The starting design was a 63-residue minibinder that laid two helices against its target, a TetR family transcriptional regulator from Micrococcales. All structures and binding effects described here were predicted by computation, not measured.

Target sequence: MTEGAGMRRLGREGLLKESLSALAENSQASMLEIASAIGVGRTTLYRHFGDREALVAEVARLGARMFGRAVLDARPEAGTGLEAVERMCERLFALPEVLTLMFADDPIVTDDAFAEAAPDGSDDDVLEWVIARGQADGSITEEVPVTWAAMYVFLTIGSGHLFGLSEDSAEPERRRRALELTIRAVRKTLAAD

Starting binder: KDSKTAFYLQLWQIVLPLAKPLAEDSDDSDPEDFYILLNELIAEVADLFFDDDDDDDFKKKKK

The binder's first helix set Y8, L9 and W12 against a largely hydrophobic surface that included target F103, F114, M151, F154 and L155. Its second helix ran from target F163 and L181 to W148. Each variant was compared with the baseline, the best design up to that point.

## Variant 1: T5->V

Binder T5, in the first helix, rested against target F114 and F154. Replacing it with valine left predicted affinity about the same, and the baseline stood. V5 kept both aromatic neighbours and also touched target D124, so exchanging a hydroxyl for a methyl apparently mattered little.

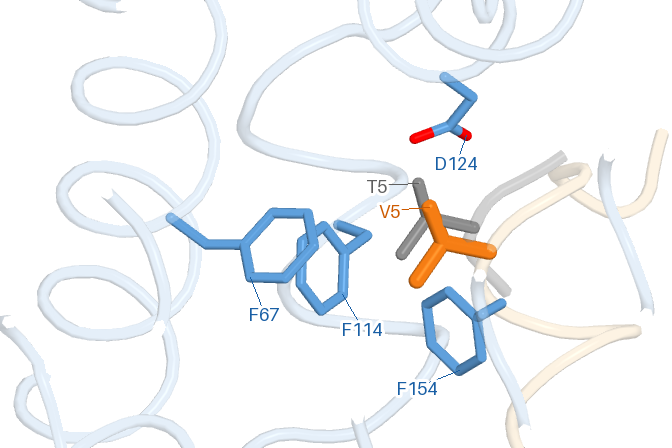
T5->V near target F114, D124 and F154, with the old side chain gray, the new one orange and target residues blue. In every panel, a dashed line is a polar contact in that particular model; the text goes by what most predictions agree on, which may be fewer bonds.

## Variant 2: F50->Q

Binder F50, just past the second helix, lay against target P145, T147, W148 and M151. Glutamine came out ahead in the prediction and was carried forward. Q50 still touched target P145 and W148 and formed hydrogen bonds to T147 and the W148 backbone. An amide probably suited this edge because it could engage polar groups that a phenyl ring could not.

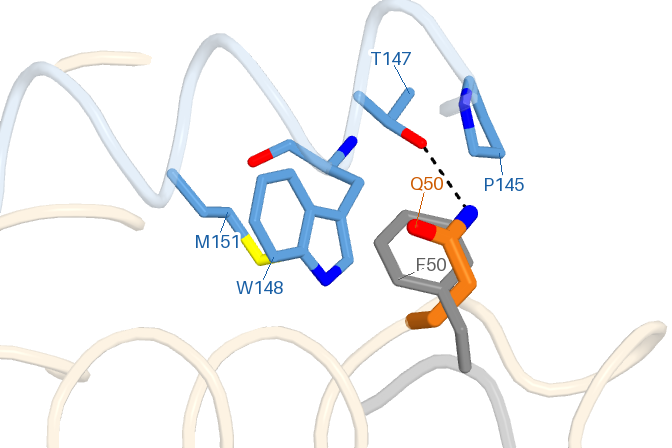
F50->Q with target P145, T147, W148 and M151.

## Variant 3: D2->N

Binder D2, in the N-terminal loop, only grazed target D124. Predicted affinity held steady with asparagine, which was not kept. N2 merely brushed target S122, suggesting that the charge here had little influence.

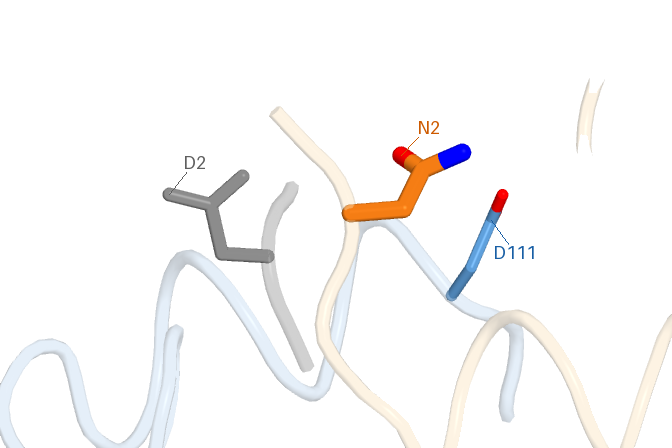
D2->N with target D111.

## Variant 4: F34->K and Y35->F

In the binder's second helix, F34 touched target F163 and Y35 touched A185. Predicted affinity increased, and the pair entered the baseline. K34 had no stable partner, while F35 nestled among target S159, G160, F163, L181 and T182. Losing the hydroxyl may have let the ring settle there, although neither replacement was tried alone.

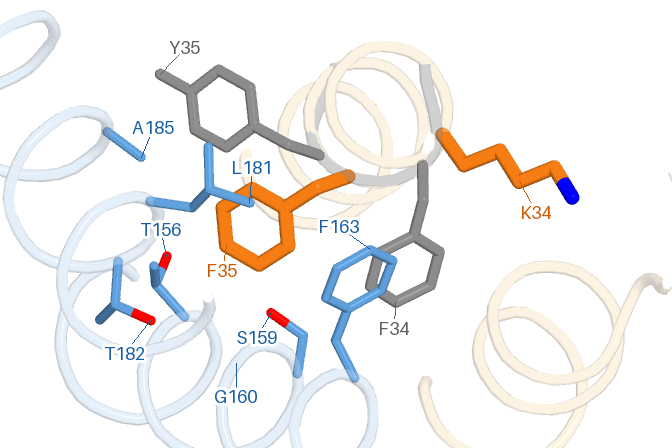
Y35->F and F34->K with target S159, G160, F163, L181 and T182.

## Variant 5: K4->Y and L9->H

Binder K4 formed a salt bridge with target E128, and L9 sat among target M102, F103, F114 and F154. This variant came out behind in the prediction and was dropped. Y4 hardly reached E128, while H9 left the hydrophobic cluster for target T110 and a hydrogen bond to D111. Losing either the charge pair or the nonpolar packing could have been responsible.

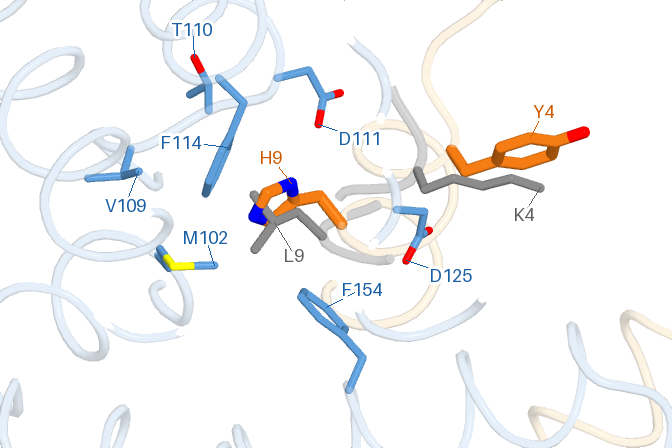
L9->H and K4->Y with target M102, T110, D111, F114 and F154.

## Variant 6: L38->R

Binder L38, in the second helix, leaned on target S159. Arginine made no clear difference to predicted affinity, so leucine stayed. R38 hydrogen-bonded to the serine's side chain and backbone, but binder K4 and T5 lost backbone hydrogen bonds to target D124, possibly offsetting any gain.

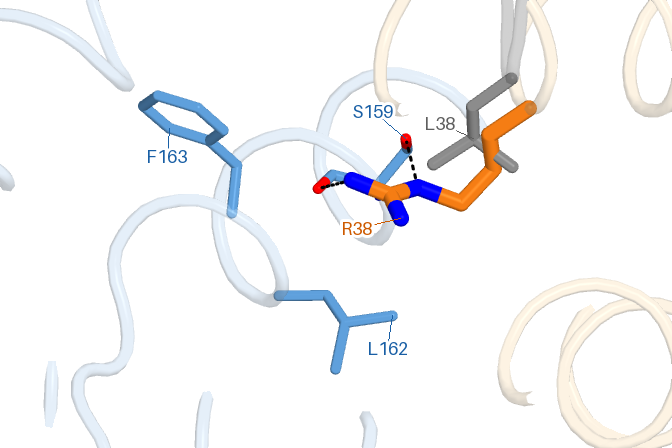
L38->R with target S159, L162 and F163.

## Variant 7: L9->I and I42->K

Binder L9 occupied the cluster around target F114, and I42, in the second helix, lay against target Y152 and L155. Predicted affinity decreased sharply, and the variant was discarded. The binder could not be placed reliably, leaving no contacts to interpret. A charge on a hydrophobic surface could have been costly, as could isoleucine's different branching.

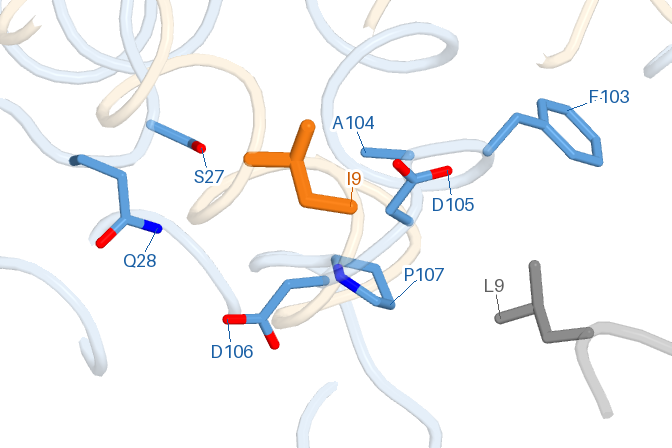
L9->I, with the variant laid onto the baseline's pose, shown with target F103, A104, D105 and P107.

## Variant 8: L9->M and L38->Y

Binder L9 touched target M102, F103, F114 and F154, and L38 touched S159. The pair fell behind in the prediction and was not retained. M9 kept most of leucine's neighbours, trading target F103 for T110 and D111, while Y38 scarcely met S159. Methionine's flexibility or a poorly seated tyrosine might explain the loss.

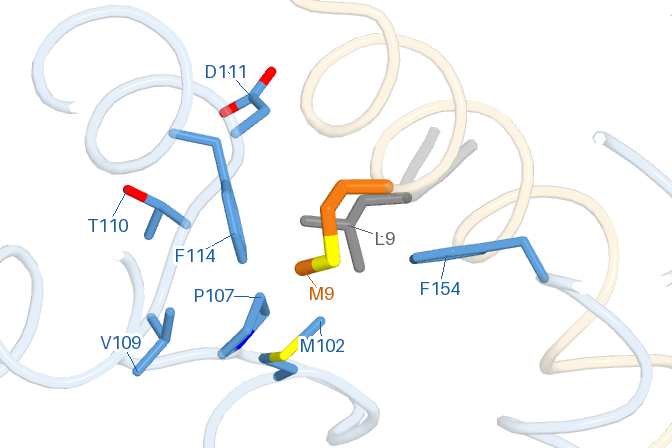
L9->M with target M102, T110, D111, F114 and F154.

## Variant 9: I42->Y

Binder I42 rested on target Y152 and L155. With tyrosine, predicted affinity decreased steeply, so isoleucine remained. Y42 kept those neighbours, reached target T156 and hydrogen-bonded to S159, while binder F35 lost touch with target F163. These contacts did not explain so large a drop, a reminder that touching more of the target need not help.

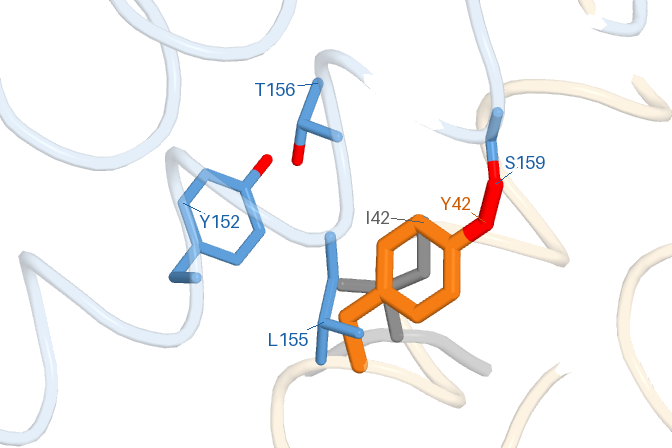
I42->Y with target Y152, L155, T156 and S159.

## Variant 10: A46->W

Binder A46, late in the second helix, sat against target W148 and M151. Tryptophan came out far behind in the prediction and was rejected. No dependable binding pose emerged. The likely reason was that the helix approached the target too closely here to accommodate an indole ring.

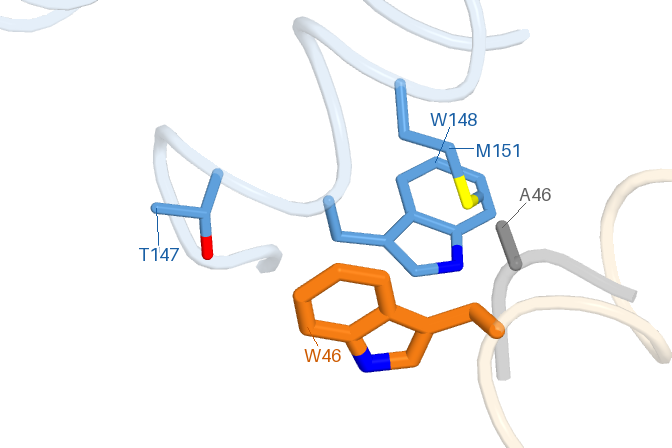
A46->W with target T147, W148 and M151.

## Variant 11: I42->W and D47->M

Binder I42 contacted target Y152 and L155, while D47 hydrogen-bonded to target W148. The variant finished about level in the prediction, leaving the baseline unchanged. W42 extended to target T156 and hydrogen-bonded to S159 and the L155 backbone, and M47 lay against W148. Unless methionine masked a penalty, size alone could not explain tyrosine's result at position 42.

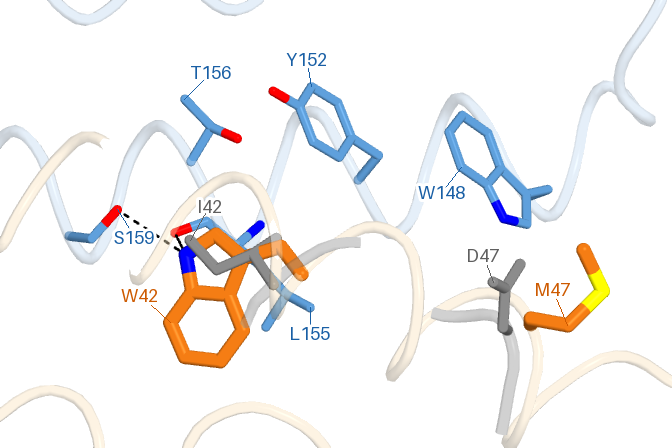
I42->W and D47->M with target W148, Y152, L155, T156 and S159.

## Variant 12: F49->I

Binder F49, at the end of the second helix, made only glancing contact with target M151. Predicted affinity barely moved with isoleucine, and phenylalanine stayed. I49 met M151 more fully, but this peripheral packing seemed to add little.

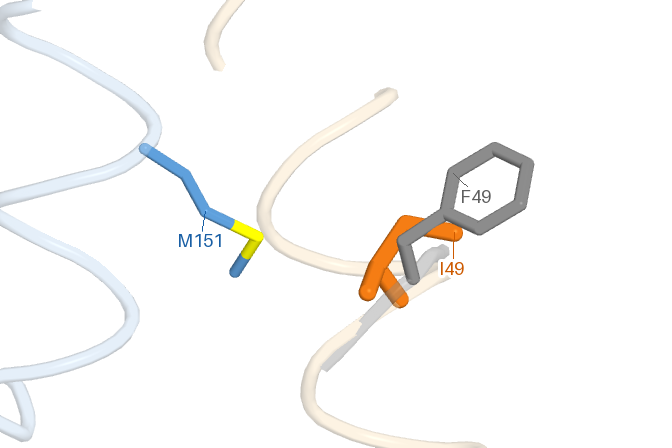
F49->I with target M151.

## Variant 13: T5->I

In the current baseline, binder T5 touched target F114 and F154 and hydrogen-bonded to D124 through both side chain and backbone. Isoleucine increased predicted affinity and was adopted. I5 retained only the F114 contact and the backbone bond, so the contacts did not account for the gain. Since valine had been neutral, isoleucine's extra carbon may have filled the aromatic surroundings better.

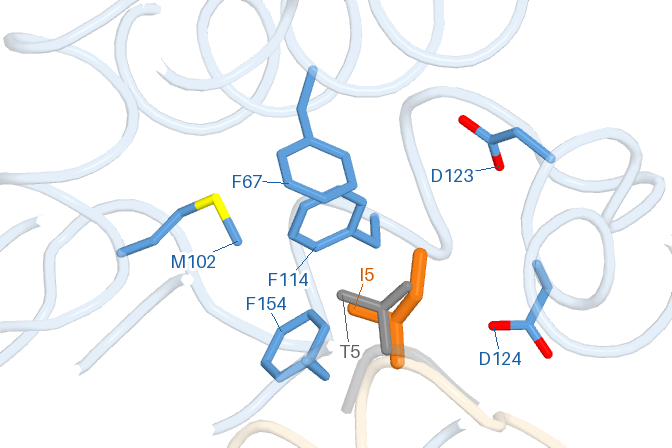
T5->I with target F67, F114, D124 and F154.

## Variant 14: L9->K and F35->Y

Binder L9 now touched target T110, F114 and F154, and F35 sat among target S159, G160, F163, L181 and T182. Predicted affinity decreased, and neither replacement was kept. K9 only skimmed target P107, whereas Y35 stayed in place and hydrogen-bonded to target T182 and the T156 backbone. Vacating leucine's hydrophobic site was a plausible cost, though tyrosine may have contributed.

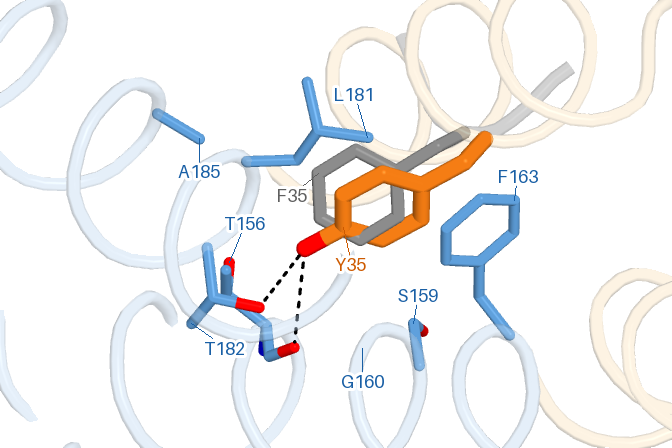
F35->Y with target T156, S159, G160, F163 and T182.

## Variant 15: A23->D and F35->Y

Binder A23, in the first helix, lay against target L162 and F163, with F35 in its site beside target G160. This combination came out behind in the prediction and was set aside. D23 found no lasting contact, and Y35 made no hydrogen bond to the target this time. A carboxylate beside nonpolar residues or an unpaired hydroxyl could each have been unfavorable.

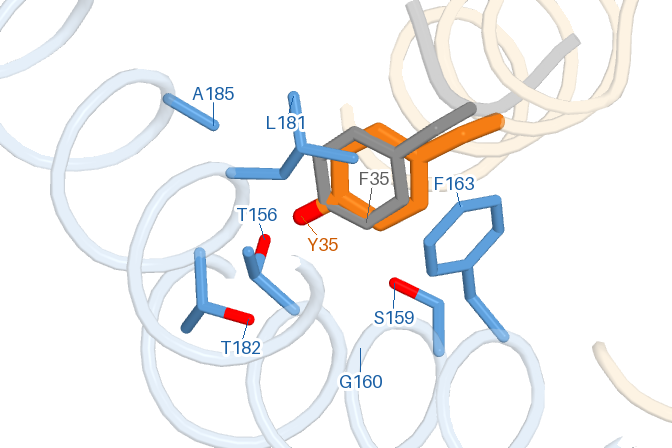
F35->Y with target S159, G160, F163 and L181.

## Variant 16: F7->Y and I42->V

Binder F7, in the first helix, touched target M151, and I42 touched Y152 and L155. The prediction put this variant roughly even with the baseline, which stood. Y7 drew away from M151, but V42 kept both neighbours, suggesting that a smaller branched side chain could serve there.

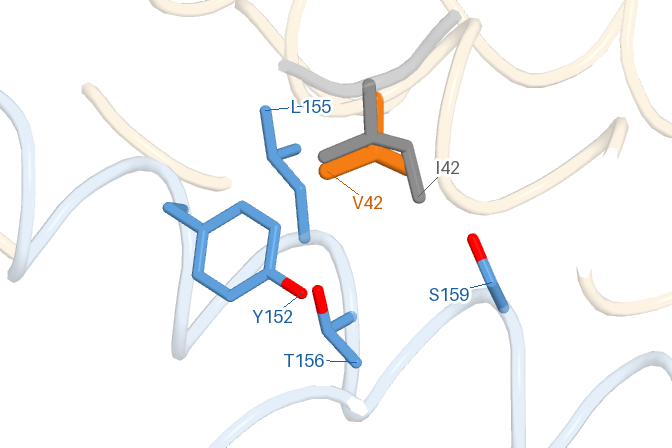
I42->V with target Y152, L155, T156 and S159.

## Variant 17: S3->T

Binder S3, in the N-terminal loop, hydrogen-bonded to target D124. Threonine left predicted affinity essentially unchanged and was not taken forward. T3 touched D124 without that bond, which was therefore probably dispensable.

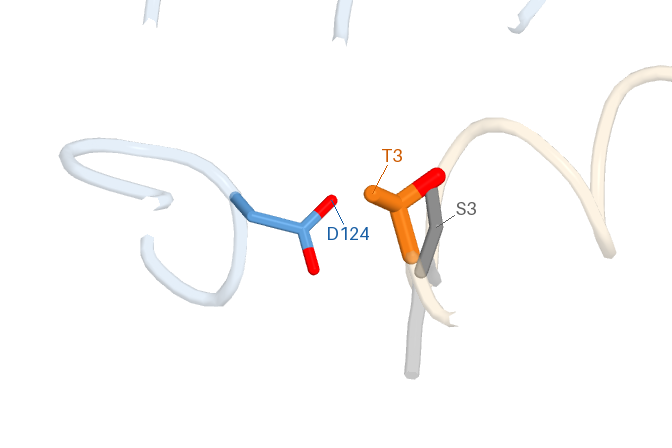
S3->T with target D124.

## Variant 18: D2->M

Binder D2 still lay at the fringe of target D124. Methionine came out ahead in the prediction and was kept. M2 had no consistent target contact, though elsewhere binder E32 reached target F163 and F35 reached A185. The reason was unclear, and removing the charge seemed insufficient, because asparagine had made no difference.

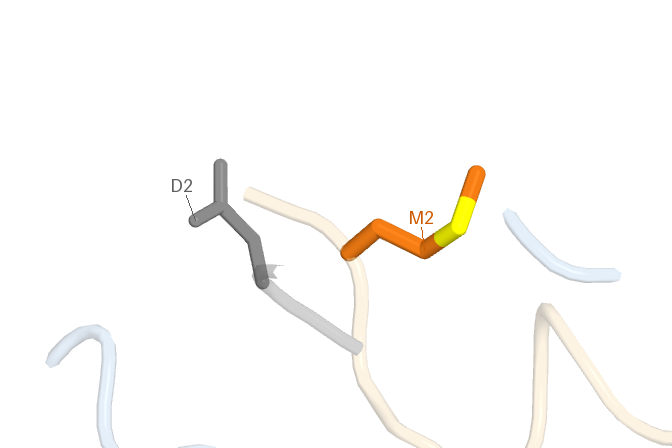
D2->M, with the old binder laid onto the new pose and no target residue close enough to be drawn.

## The final design

Variant 18 was the best overall, carrying D2->M, T5->I, F34->K, Y35->F and F50->Q. It came out far ahead of the start in the prediction, with a confidently modelled interface.

Final binder: KMSKIAFYLQLWQIVLPLAKPLAEDSDDSDPEDKFILLNELIAEVADLFQDDDDDDDFKKKKK

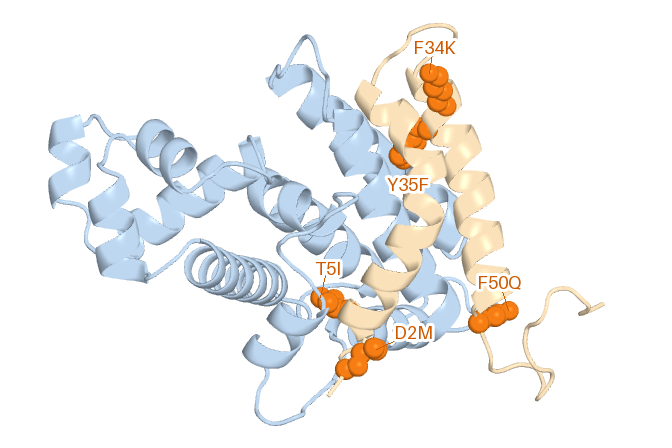
The final complex, with the target pale blue, the binder pale orange and side chains that differ from the start as orange spheres.

## What the target wants

On the binder's first helix, the predictions favored isoleucine at position 5, beside target F67 and F114, and leucine at 9, against target M102, F114 and F154. Every variant that altered L9 lost predicted affinity, though each carried a second replacement. Binder Y8 and W12 made extensive contacts but were never varied, and binder K4 and K20 formed salt bridges with target E128 and D105.

On the second helix, the predictions favored phenylalanine at 35, near target G160 and F163, although it was never compared with tyrosine in isolation. Isoleucine suited 42, against target Y152 and L155, with valine and tryptophan tolerated in paired replacements. Alanine suited the close approach at 46, and glutamine was preferred to phenylalanine at 50, beside target W148. Methionine at 2 was favored for no evident reason.

The predictions argued most clearly against tyrosine at binder position 42 and tryptophan at 46, and more tentatively against charged or polar side chains at 9, lysine at 42 and aspartate at 23. Overall, they favored well-fitted nonpolar side chains on the hydrophobic surface and polar ones at its rim, while extra hydrogen bonds alone were no guarantee of higher predicted affinity.